Q: How does an antibody grip a site made largely of loops, where acidic and basic side chains lie among scattered hydrophobic ones? The target is a DUF4314 domain-containing protein: MKNRHTVVEALRALEGKRVELVEMKDPYTKLKPGTKGTVAFVDDMGTLHVDWDTGSKLGLVHGEDDYRVIK

The starting antibody Fv is: VH: EVQLVESGAEVVKPGASVKMSCKASGYTFTKYYIHWIKQTPGQGLEWIGAIHTGSGRTSYTQKFKVKATLTSDKSSSTAYMQLSSLTSEDSAVYFCARGHPRSEDRMEYWGQGTSVTVSS VL: DIVMTQSPASLTVSLGQRATISCRASKSFSEDAEDILHWYQQRPGQPPKLLIYLVDSLESGVPARFNGSGSGTDFTLNIHPVEEEDAATYYCQHFYRDLITFGSGTKLEIK

Modelled complex:
Amino acid sequence: MKNRHTVVEALRALEGKRVELVEMKDPYTKLKPGTKGTVAFVDDMGTLHVDWDTGSKLGLVHGEDDYRVIK
Amino acid sequence: EVQLVESGAEVVKPGASVKMSCKASGYTFTKYYIHWIKQTPGQGLEWIGAIHTGSGRTSYTQKFKVKATLTSDKSSSTAYMQLSSLTSEDSAVYFCARGHPRSEDRMEYWGQGTSVTVSS
Amino acid sequence: DIVMTQSPASLTVSLGQRATISCRASKSFSEDAEDILHWYQQRPGQPPKLLIYLVDSLESGVPARFNGSGSGTDFTLNIHPVEEEDAATYYCQHFYRDLITFGSGTKLEIK
Repeated sequence: MKNRHTVVEALRALEGKRVELVEMKDPYTKLKPGTKGTVAFVDDMGTLHVDWDTGSKLGLVHGEDDYRVIK
Repeated sequence: EVQLVESGAEVVKPGASVKMSCKASGYTFTKYYIHWIKQTPGQGLEWIGAIHTGSGRTSYTQKFKVKATLTSDKSSSTAYMQLSSLTSEDSAVYFCARGHPRSEDRMEYWGQGTSVTVSS
Repeated sequence: DIVMTQSPASLTVSLGQRATISCRASKSFSEDAEDILHWYQQRPGQPPKLLIYLVDSLESGVPARFNGSGSGTDFTLNIHPVEEEDAATYYCQHFYRDLITFGSGTKLEIK
């Protein structure tokens, strides 16, 4: 079992990487699957703060939202 | 119950600095942004900036980048804004408001506002 | 920098009629930009209250007589039928990356 510190530390390797949204399970977003962005930072809660190419700053929750790393 | 309680009204002289607070309760403080908004009487709302309280990351409108400094204290669940080199143009009501990283920066909860009056 | 211009700056509407408030962006950020626009109501002596988010989604507890629409650079808030409690100033809010801009405001009075 990984603790949150270990998971968050591993996720921080994604900072600066490009990602693509696959599926957002949050009913309050209108961000479309296939939207691309750059990971700006990962916070202590494990949320990926993404600068989406559409101008959104919508955060990704690892383990809840589906995304892929593209570079 | 989510609450944002701001510090009391300030009357200050030109050239001084003021530091106001926004005490949060009823939620996980470090998970959210705190935004700061200026309202001049009879005028519109003007976004100053925001702080992600968990990471300490800040962003500011260019106009306020020198004027305002945003900080927070995780142990007291309190966000702060300091305004420097005050002039009469800084007389306003200043709101804090909460934004969720997943809410596209809509502000669902607001403080009651801090009135700042700069007078000589 | 983007400017959000609301029109009219002030309007007076009879009880039960329709109020229409416009919010226009001075420019578009890109052809792929998401329309991240919210509407707030501010009654005298109170902080702003979120009414509508993401152009047309109603915030919890907000009556269905509030309706948002628009895209790109032009957005509209409609209130129908107008009730006495709707006397307030209304603001749009636009967001793009780290840029949040409020509209110039529209004061609604009921006669």

A: It has to pair charges, meet exposed backbone and cover nonpolar patches at once. All structures and outcomes here are computed, with each effect inferred by comparing predicted interfaces rather than measured. Numbering is sequential along each chain; antibody residues carry VH or VL, and the others are the target's.

Q: In which direction do VL L54T and VL Y96D push predicted binding?

A: Sharply downward. VL position 54, in CDR-L2, keeps its contacts with target K30, but aspartate in CDR-L3 hardly reaches G55, where the tyrosine rested. Contacts with H49 also go. The lost ring may matter, though neither change is isolated.

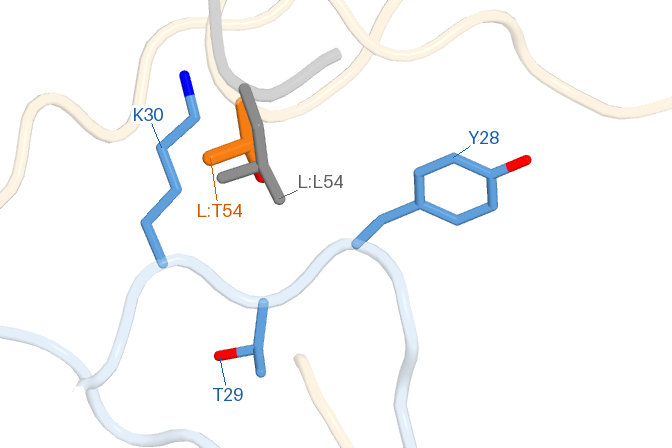
VL L54T beside target Y28, T29 and K30, with the old side chain gray, the new one orange and target residues blue. Each close-up shows one of several predicted models, with close polar atoms joined by dashes; some don't hold up in repeat predictions, and the text doesn't count them.

Q: Is the mutant with VH S55G and VH E104D worth synthesizing for tighter binding?

A: No, it is predicted to bind worse than the start. Glycine in CDR-H2 gives up most of serine's contact with target F41. In CDR-H3, the shorter aspartate lies against K57 instead of reaching S56 and L58, and VH P101 loses its backbone hydrogen bond to G59. Either change could be responsible.

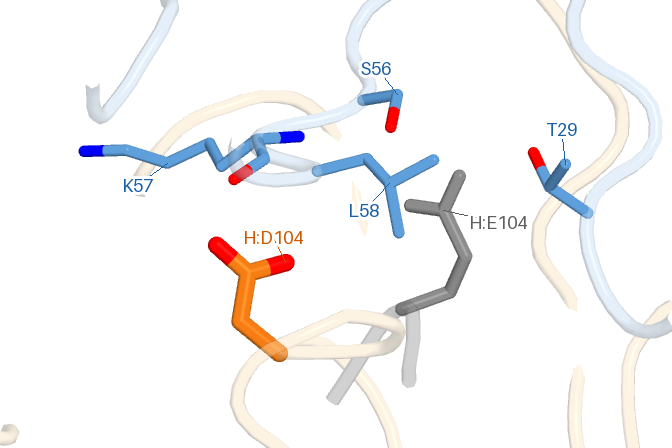
VH E104D with target T29, S56, K57 and L58.

Q: Where does the mutant with VH Y33L and VL A33S stand?

A: Far behind the start in the predictions, with no reliable bound structure. The CDR-H1 tyrosine lay against target H49 and hydrogen-bonded to it, while the CDR-L1 alanine only grazed T54. That makes losing the aromatic ring the likelier cause.

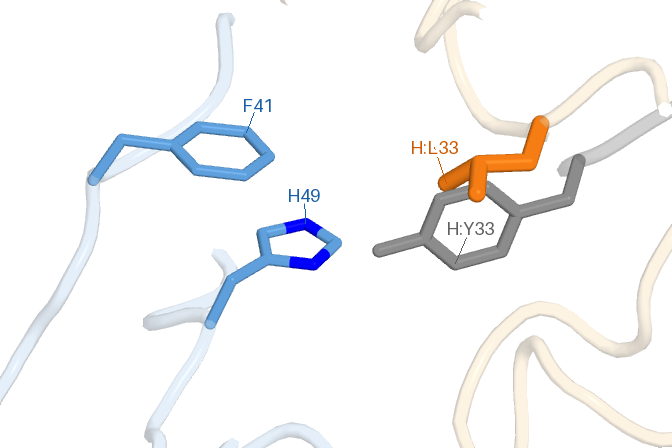
VH Y33L with target F41 and H49.

Q: Are VH R102T and VL L54Y together predicted to be enhancing, neutral or detrimental?

A: Strongly detrimental, and the model cannot place the antibody with confidence. The CDR-H3 arginine formed salt bridges with target D26 and D65 and hydrogen-bonded to the G59 backbone. Threonine lacks its charge and reach, although tyrosine might also fit poorly beside K30.

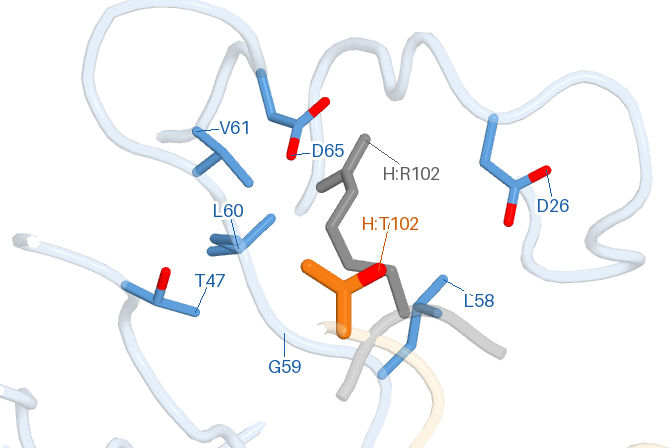
VH R102T with target D26, G59, V61, D65 and their neighbors.

Q: Does VH R102W alone weaken or strengthen the modelled grip?

A: It weakens it greatly, again leaving no dependable complex. Tryptophan offers bulk for target V61 but cannot pair with the two aspartates, so this spot appears to need a long, positive side chain.

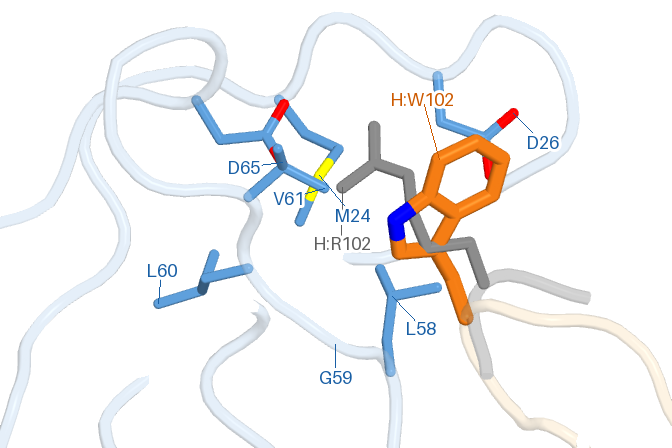
VH R102W with target M24, D26, G59, V61, D65 and their neighbors.

Q: Is VH E104F a neutral change for predicted binding?

A: No, it is beneficial, and this mutant becomes the best design so far. Glutamate hydrogen-bonded to target S56 and touched L58; phenylalanine lies against K57, plausibly along the lysine's hydrocarbon stem. Meanwhile VH R102 adds a salt bridge to E64 and a backbone hydrogen bond to G59, VH R106 meets Y28, and VH Y33 lets go of H49. The gain may partly reflect this resettling.

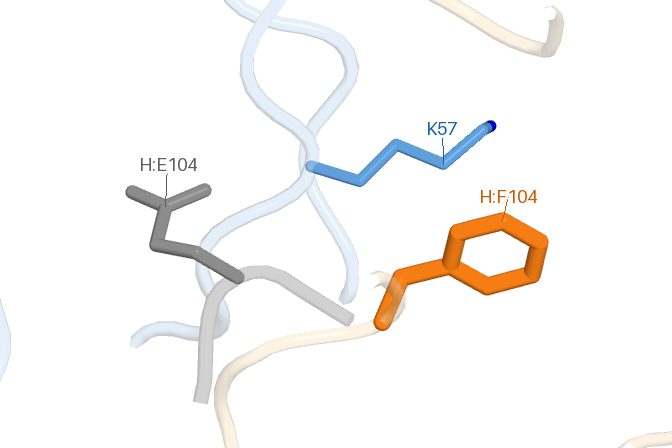
VH E104F beside target K57, with the old binder laid onto the new pose.

Q: Which way do VH Y33W and VH H100R move predicted binding from there?

A: Upward, and both are carried forward. The tyrosine had come to merely brush target F41, whereas the broader tryptophan rests on it. Arginine in CDR-H3 keeps histidine's contact with Y28, though VH R102 loses its bridge to D26. Better aromatic packing is a plausible reason, but the credit cannot be divided.

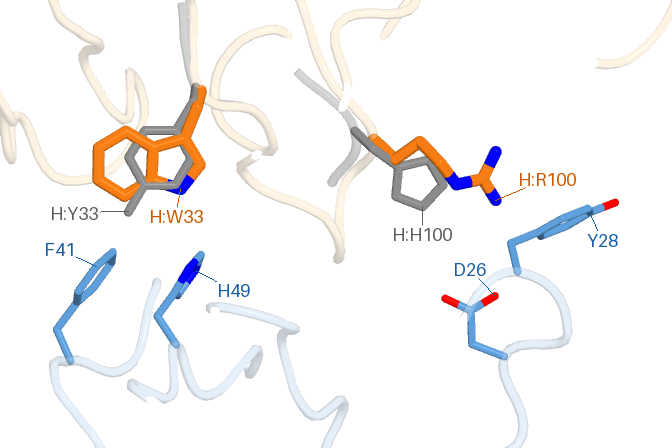
VH Y33W and VH H100R with target D26, Y28, F41 and H49.

Q: Is the VL R97K mutant worth making for a tighter hold?

A: Probably not; predicted binding is about unchanged, so arginine stays. Both residues lie against target G55 and hydrogen-bond to it backbone to backbone, which needs no particular side chain.

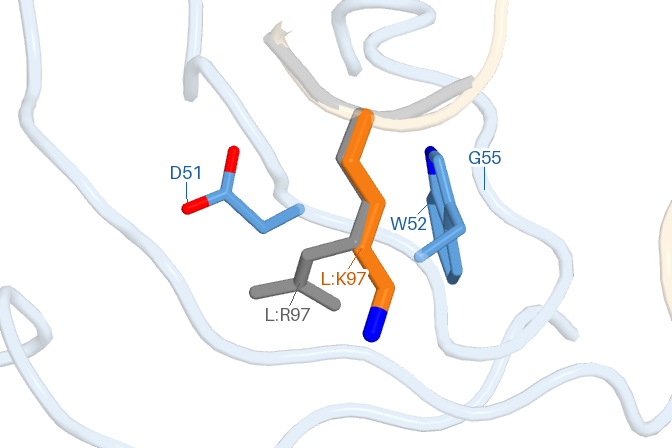
VL R97K with target D51, W52 and G55.

Q: Where do VH K31G and VH P101F leave the antibody relative to the best design so far?

A: Ahead in the predictions, so both are kept. VH position 31, in CDR-H1, only skims target M45 either way. The proline had no lasting contact by this stage, while phenylalanine covers M45 and V61, a natural hydrophobic match and the likelier source of the gain. VH R100 and VH R102 now both pair with D26, and the E64 bridge goes.

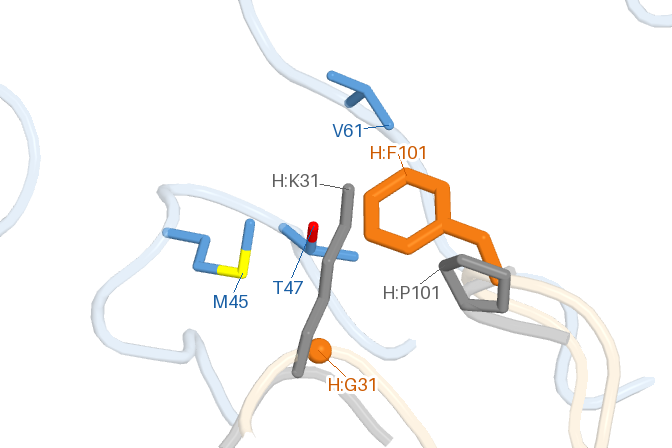
VH P101F and VH K31G with target M45, T47 and V61.

Q: How would you classify the predicted effect of VL F95I with VL Y96A?

A: Severely detrimental, with no trustworthy docking. These CDR-L3 rings covered the target loop from G55 to K57. Removing both may leave it unsupported, but this mutant cannot show which matters more.

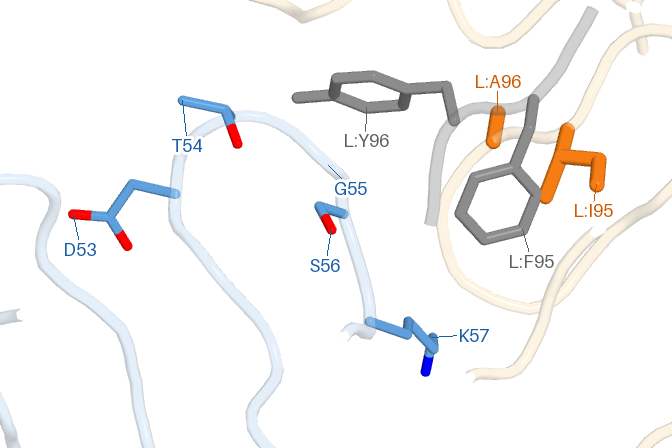
VL F95I and VL Y96A with target D53 through K57.

Q: Do VH R100Y and VL S57G loosen or tighten the computed grip?

A: Neither appreciably, and they are not adopted. Tyrosine trades arginine's salt bridge to target D26 and contact with Y28 for a hydrogen bond to D26. Glycine in CDR-L2 drops serine's hydrogen bond to K30. Unless the effects cancel, neither VH R100's charge nor that bond seems essential.

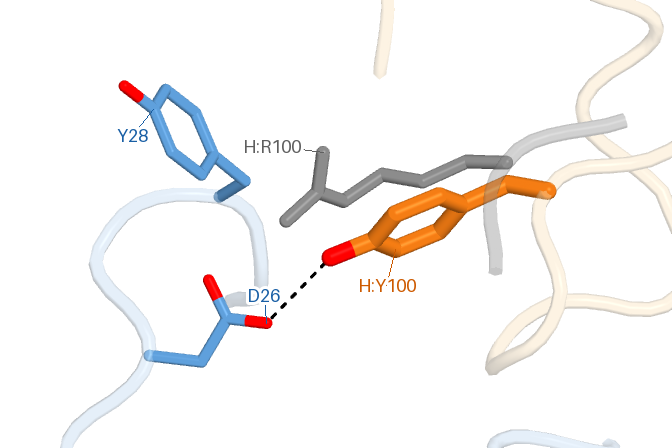
VH R100Y with target D26 and Y28.

Q: Is VL Y53F neutral in the predictions?

A: Yes, roughly, and tyrosine remains. This framework position leans on target Y28 with either ring, suggesting that the hydroxyl adds little.

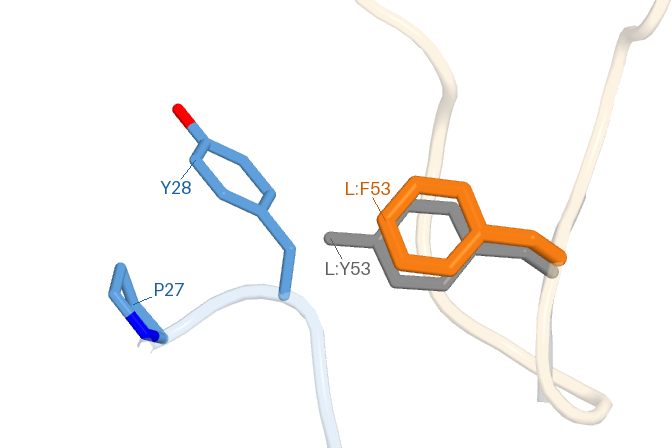
VL Y53F with target P27 and Y28.

Q: In which direction does VL F95A push expected binding?

A: Nowhere much, and the change is not kept. Alanine loses the ring's contacts with target S56 and K57, yet they appear dispensable. That points to VL Y96A in the earlier pair, although branched isoleucine at VL position 95 could cause its own trouble.

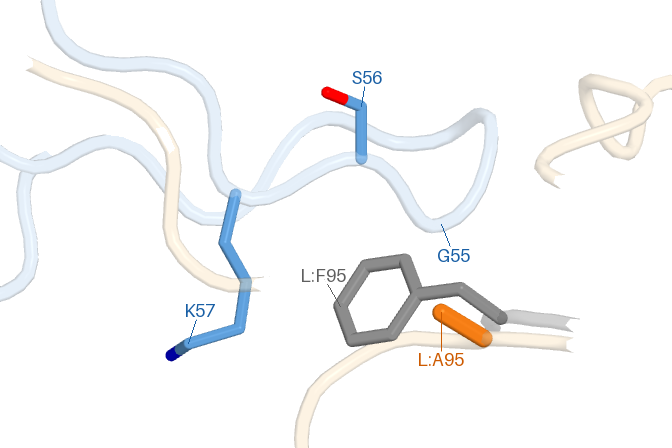
VL F95A with target G55, S56 and K57.

Q: Would the mutant with VH W33Y and VH H52K be worth synthesizing?

A: No, it is predicted to bind far worse, and in a different orientation. The CDR-H2 histidine sat against target F41, D43 and H49, hydrogen-bonding to D43; lysine only grazes M45 and V61. The restored tyrosine meets M45 and T47 instead of F41. Since earlier designs accommodated that tyrosine, losing the compact histidine is the stronger suspect.

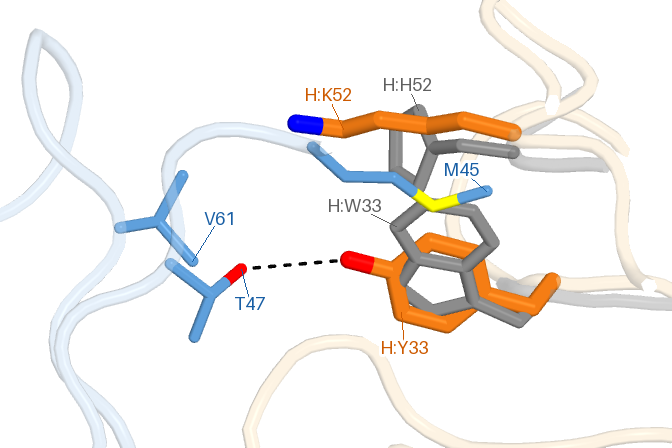
VH H52K and VH W33Y with target M45, T47 and V61, the old binder laid onto the new pose.

Q: How does the mutant with VH R57L and VL D98G compare with the best design so far?

A: It falls far behind in predicted binding. Leucine in CDR-H2 still touches target F41, as arginine did, but glycine in CDR-L3 forfeits aspartate's salt bridge to K57. That lost charge pair is the more visible explanation, though the changes are not separated.

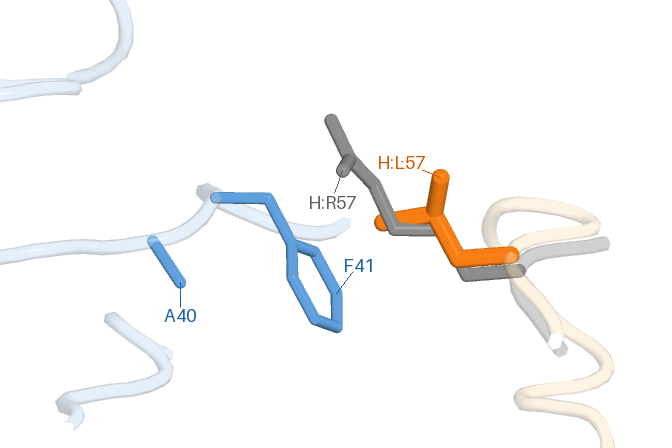
VH R57L with target A40 and F41.

Q: Which design comes out best overall?

A: The one carrying VH K31G, Y33W, H100R, P101F and E104F, with VL unchanged. It is predicted to bind far better than the start, with a confidently modelled interface: VH: EVQLVESGAEVVKPGASVKMSCKASGYTFTGYWIHWIKQTPGQGLEWIGAIHTGSGRTSYTQKFKVKATLTSDKSSSTAYMQLSSLTSEDSAVYFCARGRFRSFDRMEYWGQGTSVTVSS VL: DIVMTQSPASLTVSLGQRATISCRASKSFSEDAEDILHWYQQRPGQPPKLLIYLVDSLESGVPARFNGSGSGTDFTLNIHPVEEEDAATYYCQHFYRDLITFGSGTKLEIK

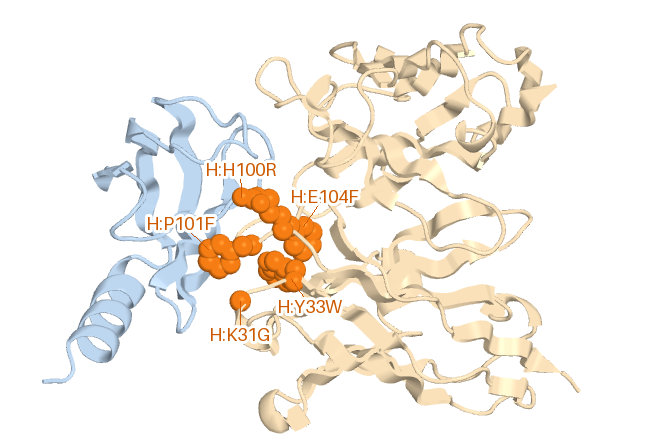
The final complex, with the target pale blue, the binder pale orange and side chains that differ from the start as orange spheres.

Q: What does this target want from a binder?

A: The predictions favor a charged anchor flanked by aromatic rings. The clearest single-change evidence supports arginine at VH 102, facing target D26 and D65, and phenylalanine at VH 104, against K57. Paired changes suggest tryptophan at VH 33 for F41, phenylalanine at VH 101 for M45 and V61, histidine at VH 52 for D43, tyrosine at VL 96 over G55, and aspartate at VL 98 for K57.

There appears to be some freedom at VL 53, 95 and 97, and perhaps VH 100. The predictions argue against replacing the anchoring arginine with an uncharged residue and, less directly, against stripping the rings from VH 33, VH 52 or VL 96, or the acid from VL 98.